# Fitting a minibinder to an aldehyde-activating protein

A tyrosine sits on a loop of the Vibrionaceae aldehyde-activating protein, beside a hydrophobic patch bordered by charged side chains. This surface is the target for a 92-residue helical minibinder.

Target sequence: MTTGSCNCQSVSFEVSGDIKNVVNCHCGLCRGMNGTPFSTYAVVVESDFRLISGELSLYSATESAEKYFCGKCGTPIYNRNSKYSGLNMVYFGTLKSRDTLAPAVNIFGESKVDWLSGILD

Starting binder: GPTLRQQVFDAAIEVAKNRGDETDAEFVRNARKAAEEDDEDDRARIMAFYAAIILARVPDEEQRNIVRAALEKFLASNPGADHLRRDLRGVL

A model of the two together, with the target as the first chain:
């Protein structure tokens, strides 16, 4: 079991099962909506994720992609995507155990920024 | 019979079952069924995503090779999906 929270601490959650994988996403949507050169997610089965405190705001980025975040401080908590149903893609940085995790794979690697080395290269 | 993409899912399900991880097997099985609704590129990416989950969670090299062999067969027959090799390098 691991836990996490937003920056302002008003949202907290726990993950009761194993993290299924840690992935880097380089797609244009993730780069744009998060303002980052890529995003790192812990893949968690939806039923293993439990909100302990606070409430999440929702941004419907596309018809299939949803971003859940703390409405108070803006910290993104997880994404859902209907093409990958039943999973919470938990933002790596929100996890207490984050320093024990490393991404195993990339997705949409063809969209990776050219100046970033040591990822895929 | 099953397509090469479906064979990758089936290999991942088999390896999860060989580990006694019925939870992983079931959720990959459900993903296999659901993936049939998307276009071909999305189907390949979804296949790779779930195969990578199993590859990342399996310590036994012989079992990983079952999934890898199915992936290699798919990639060899689908040059348009070759970008997935780079994506999956960390688990292949």

All structures and effects on binding here are computed, not measured, and reflect how a structure prediction model judges the interface.

At the start, the binder's helix 3 lies across that tyrosine, Y84, and the target's V43, L87 and M89. Helix 5 and the tail meet the target from A104 to E110. Each mutant makes one swap in the best design so far.

## 1. Position 53

Problem: What does I to L at position 53, in helix 3, do?

Solution: The swap is computed to be favorable and is carried forward. Both side chains rest against the target's K20, so leucine's shape may simply fit better. Elsewhere, binder F27 and H83 pick up target G86 and E110 respectively, while binder R86 leaves target L120.

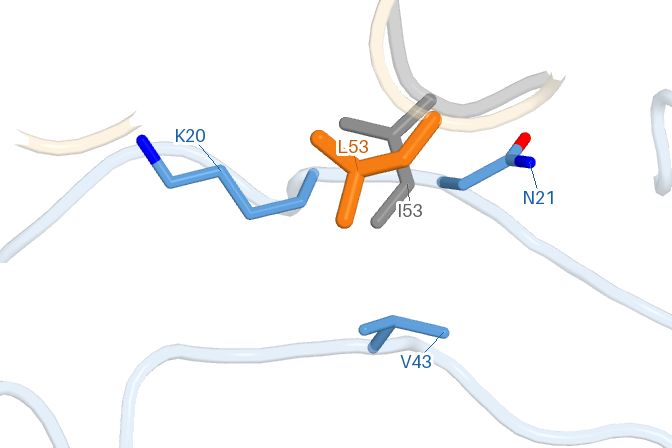
I to L at position 53, with the old side chain in gray, the new in orange and target K20, N21 and V43 in blue. These views use one predicted model apiece and draw its polar contacts as dashes; the text follows the consensus of the predictions, so the two can differ.

## 2. Position 49

Problem: How does F to V at position 49, also in helix 3, fare?

Solution: It is computed to be strongly unfavorable. Phenylalanine spans the target's V43, Y84, L87 and M89, whereas valine reaches only Y84, probably leaving much of the hydrophobic patch uncovered.

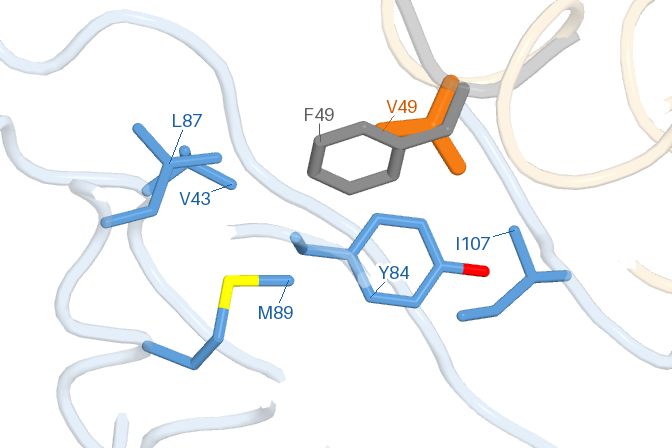
F to V at position 49, with target V43, Y84, L87 and M89.

## 3. Position 87

Problem: What follows from D to L at position 87, in helix 5?

Solution: The computed effect is highly unfavorable. Aspartate nestles against target N106 and I107, pairs its backbone with that of N106, and hydrogen bonds to the backbone of F108 and G109. Leucine, whose side chain cannot hydrogen bond, retains only the I107 contact.

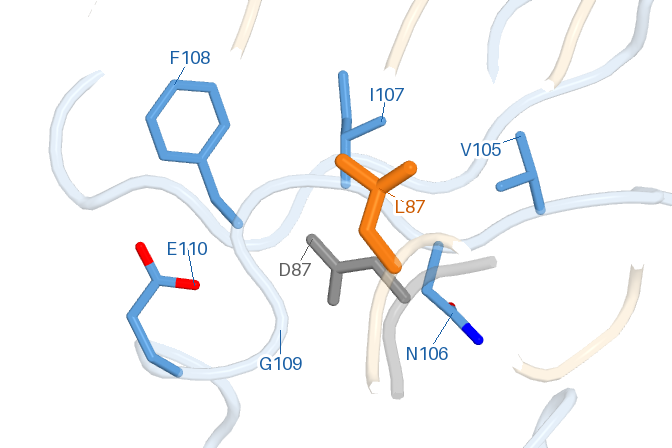
D to L at position 87, beside target V105 through E110.

## 4. Position 57

Problem: Does R to W at position 57 suit helix 3?

Solution: This mutant is computed to be unfavorable. Arginine forms a salt bridge with target D18 and leans on K20 despite their shared charge. Tryptophan still touches K20, but losing the bridge seems to outweigh any relief from repulsion.

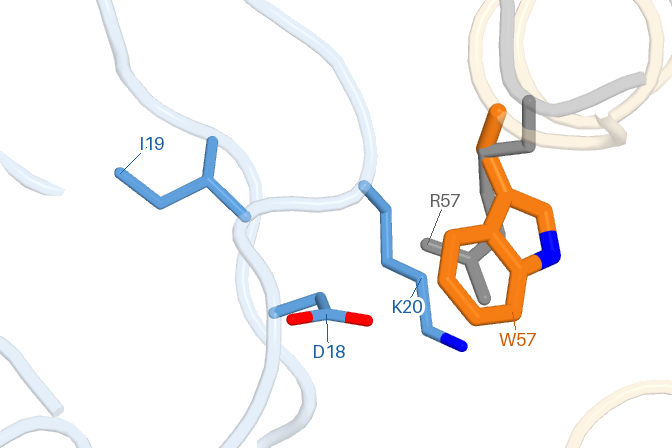
R to W at position 57, with target D18, I19 and K20.

## 5. Position 90

Problem: What about G to D at position 90, in the binder's tail?

Solution: The prediction is unfavorable. Glycine just grazes target A104, and aspartate adds only a faint touch on N106. Neighboring binder V91 loses target V105, suggesting that the new side chain displaces the tail.

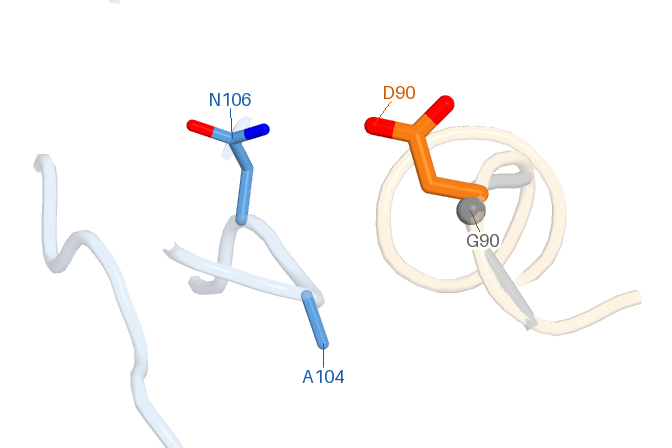
G to D at position 90, near target A104 and N106.

## 6. Position 75

Problem: What comes of L to F at position 75, in helix 4?

Solution: Computed to be favorable, this mutant becomes the best design so far. Neither residue has a lasting contact with the target, so contacts do not explain the gain. The ring might improve the binder's own packing.

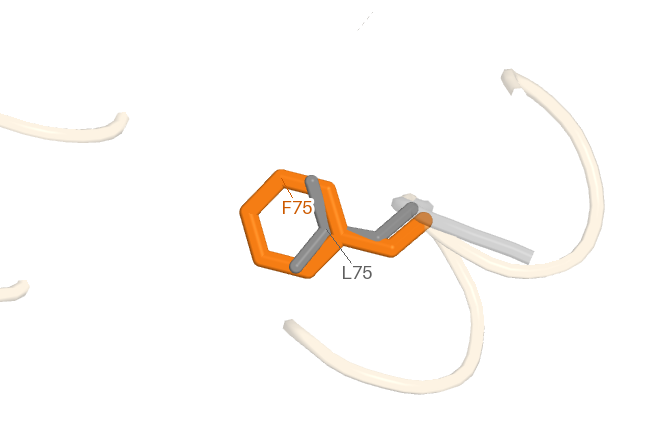
L to F at position 75, with no target residue near enough to draw.

## 7. Position 89

Problem: How does helix 5 take R to Y at position 89?

Solution: The swap is computed to be very unfavorable. Arginine only brushes target L120 and D121, and tyrosine finds no consistent partner. Losing an attraction to the acidic D121 may contribute, but such faint contacts hardly explain so large an effect.

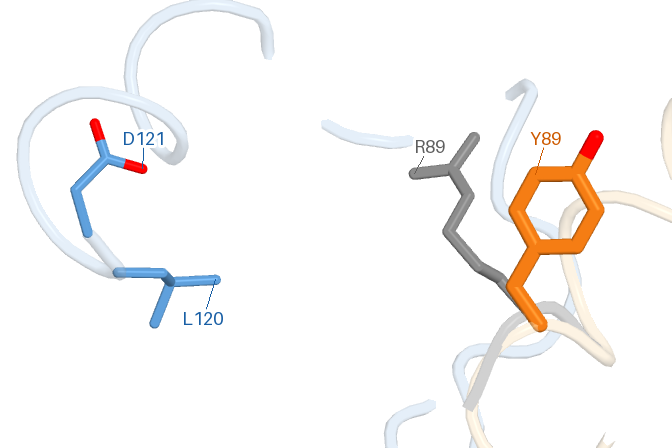
R to Y at position 89, with target L120 and D121.

## 8. Position 52

Problem: What happens with A to N at position 52, in helix 3?

Solution: It is computed to be strongly unfavorable. Asparagine keeps alanine's contact with target V105 and adds a hydrogen bond to N21, but binder D87 loses its backbone pairing with target N106. The larger side chain may wedge the surfaces apart.

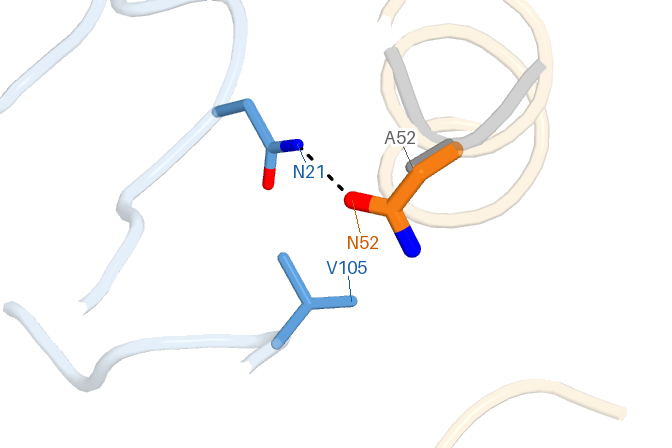
A to N at position 52, with target N21 and V105.

## 9. Position 87

Problem: What does D to W at position 87 do?

Solution: The computed outcome is highly unfavorable. This mutant cannot be placed reliably on the target, so its contacts are unknown. A bulky ring plausibly has trouble fitting where aspartate bonds to the target's backbone.

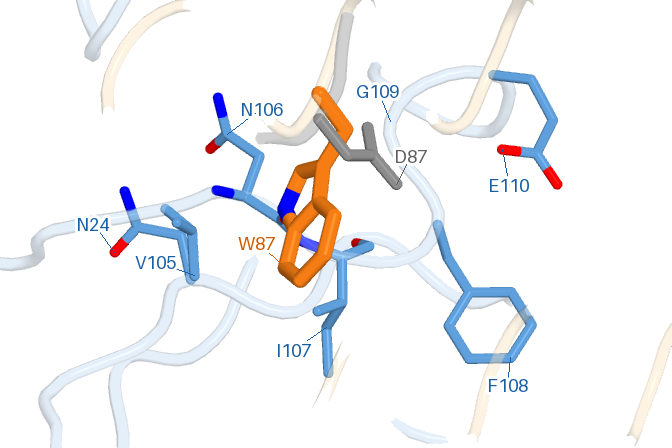
D to W at position 87, overlaid on the earlier design's pose beside target V105 through E110.

## 10. Position 50

Problem: How does Y to M at position 50, in helix 3, compare?

Solution: Methionine is computed to be unfavorable. Tyrosine lies against target Y84 and L87, which methionine only skims, and binder F49 also loses L87. The ring may both cover the patch and brace its neighbor.

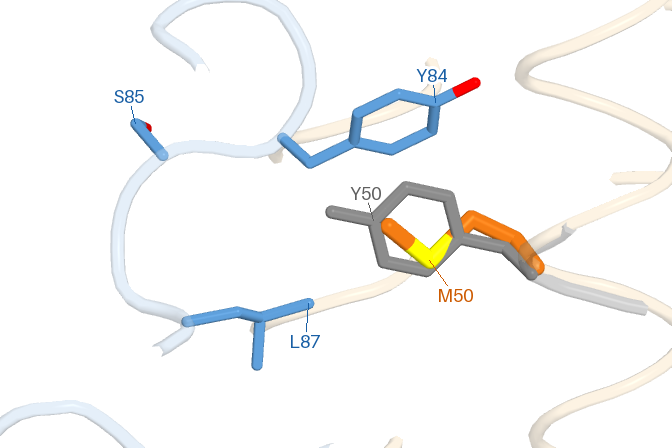
Y to M at position 50, with target Y84, S85 and L87.

## 11. Position 42

Problem: What is the effect of D to Q at position 42, in helix 3?

Solution: It is computed to be about neutral, and aspartate stays. A salt bridge with target K83 gives way to glancing contact with K83 and Y84. That bridge apparently adds little, as is common for charge pairs exposed to water.

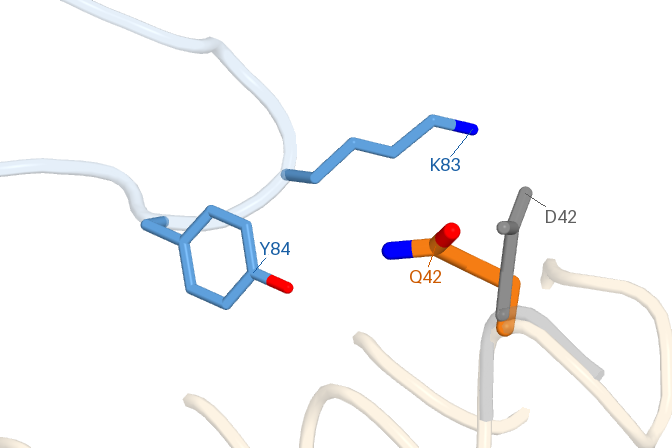
D to Q at position 42, near target K83 and Y84.

## 12. Position 90

Problem: Does G to F at position 90 suit the tail?

Solution: The swap is computed to be unfavorable. The ring reaches target L120 and D121, but binder V91 loses target V105, and binder D87 loses its backbone bond to target N106. Since aspartate here also disturbs V91, the tail may need glycine's small size or flexibility.

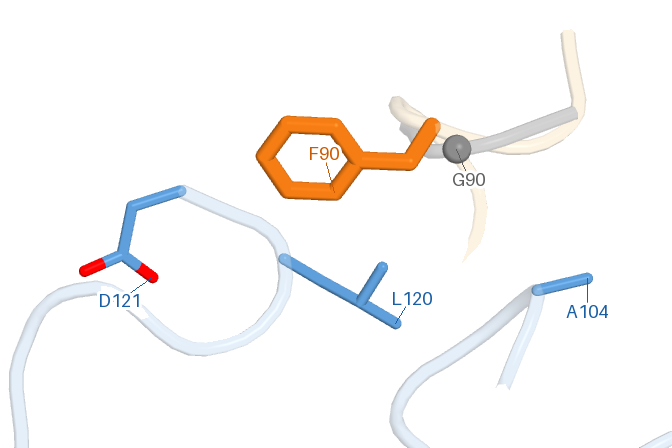
G to F at position 90, with target A104, L120 and D121.

## 13. Position 46

Problem: What follows from I to V at position 46, in helix 3?

Solution: The result is computed to be unfavorable. Both residues touch target Y84, so the contacts offer no clear cause. Valine is one carbon smaller and may fill the space less snugly.

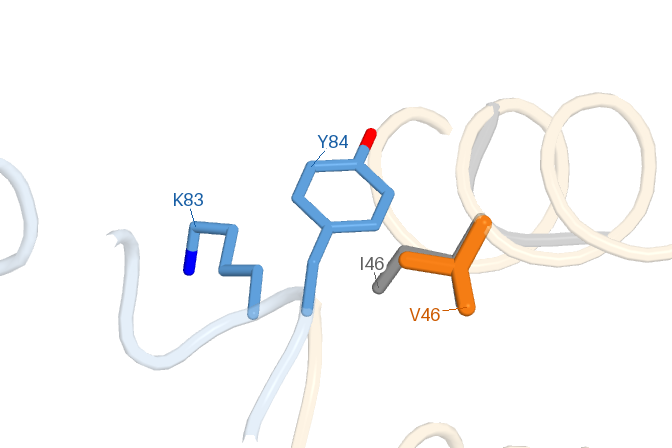
I to V at position 46, beside target K83 and Y84.

## 14. Position 87

Problem: How does D to N at position 87 fare?

Solution: It is computed to be unfavorable, though less so than leucine or tryptophan. Asparagine preserves the hydrogen bonds to target N106 and G109 and adds one to E110, but loses the F108 bond and I107 contact. Target G109 begins a helix, where free backbone NH groups probably prefer aspartate's negative charge, even with E110 nearby.

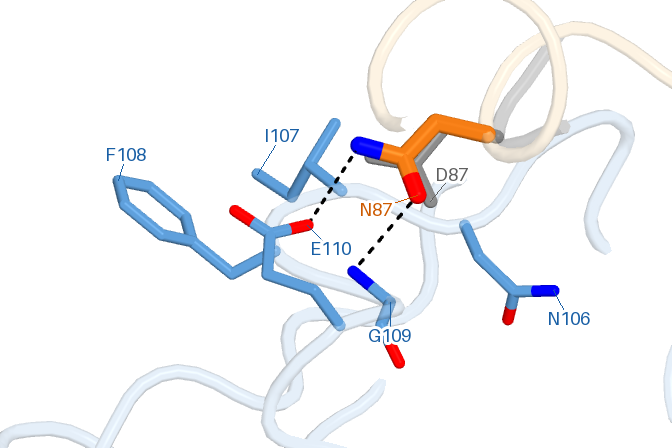
D to N at position 87, with target N106 through E110.

## 15. Position 49

Problem: What about F to I at position 49?

Solution: Isoleucine is computed to be very unfavorable. It keeps target Y84 and finds I107, but gives up V43, L87 and M89. Like valine, it appears too short to stand in for the ring.

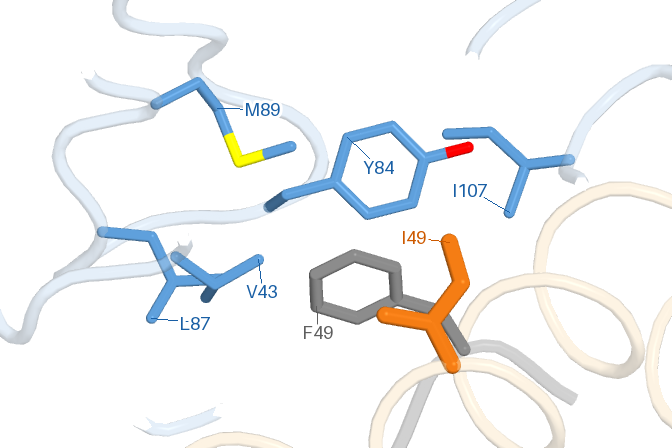
F to I at position 49, with target V43, Y84, L87, M89 and I107.

## 16. Position 38

Problem: What comes of D to Y at position 38, in a binder loop?

Solution: The swap is computed to be favorable and joins the best design so far. Aspartate scarcely reaches target K83, while tyrosine settles against it, perhaps because a ring suits lysine's long hydrocarbon stem. Binder D42 also gains packing against K83, although binder I46 loses target Y84.

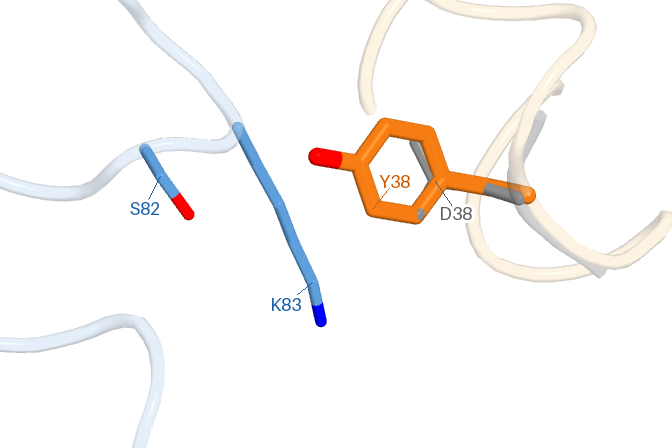
D to Y at position 38, near target S82 and K83.

## 17. Position 49

Problem: What happens with F to M at position 49?

Solution: The computed effect is strongly unfavorable. Methionine touches target Y84, M89 and I107 but misses V43 and L87, as valine and isoleucine do. Hydrophobicity alone seems insufficient without a broad, flat ring.

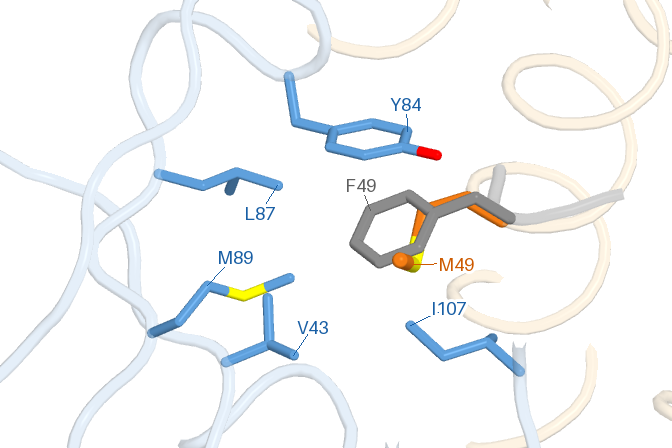
F to M at position 49, with target V43, Y84, L87, M89 and I107.

## 18. Position 57

Problem: How does R to V at position 57 compare?

Solution: This mutant is computed to be highly unfavorable. Like tryptophan, valine keeps contact with target K20 and forfeits the D18 salt bridge. The larger penalty may reflect its smaller surface.

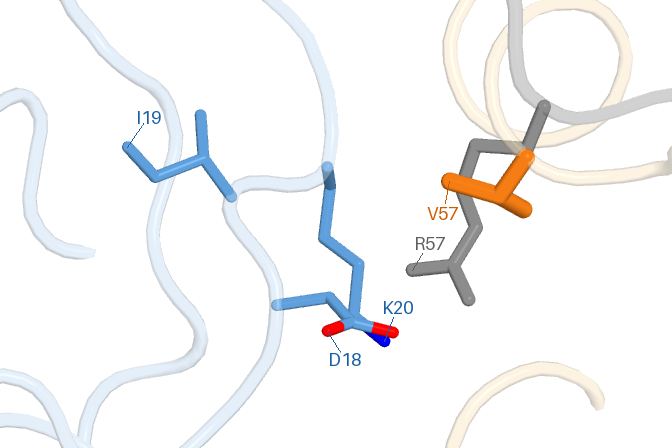
R to V at position 57, with target D18, I19 and K20.

## 19. Position 88

Problem: What does L to E at position 88, in helix 5, do?

Solution: It is computed to be very unfavorable. Leucine makes only light contact with target V105, and the mutant has no dependable bound structure to compare. Leucine may help seat helix 5 against the rest of the binder, a role a charged side chain would fill poorly.

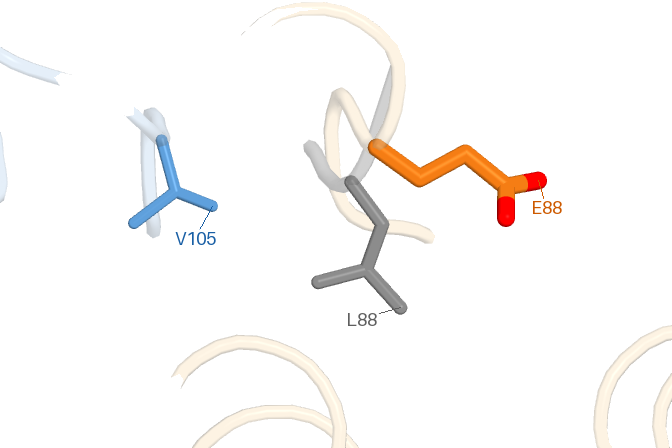
L to E at position 88, near target V105.

## What this target wants

The best design overall combines I to L at position 53, L to F at position 75 and D to Y at position 38. It is computed to be far more favorable than the start, with a confidently predicted interface.

Final binder: GPTLRQQVFDAAIEVAKNRGDETDAEFVRNARKAAEEYDEDDRARIMAFYAALILARVPDEEQRNIVRAALEKFFASNPGADHLRRDLRGVL

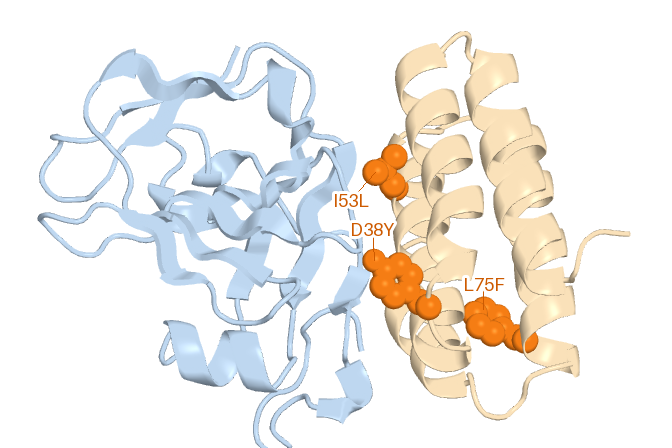
The final complex, with the target in pale blue, the binder in pale orange and side chains that differ from the start as orange spheres.

The predictions favor a binder anchored by F49, whose ring covers the target's V43, Y84, L87 and M89, and by D87, whose small acidic side chain meets the target's backbone at F108 and G109. Binder R57 adds a long, positive partner for target D18.

Around these, they favor tyrosine at binder positions 50 and 38, isoleucine at 46 and leucine at 53. Binder F75, L88 and R89 are also preferred, despite little or no direct contact.

They argue against trading F49 for a nonaromatic side chain, removing the charge at 57 or 87, or enlarging the binder's A52 or G90. At those last two positions, a new contact comes at the expense of an existing one elsewhere.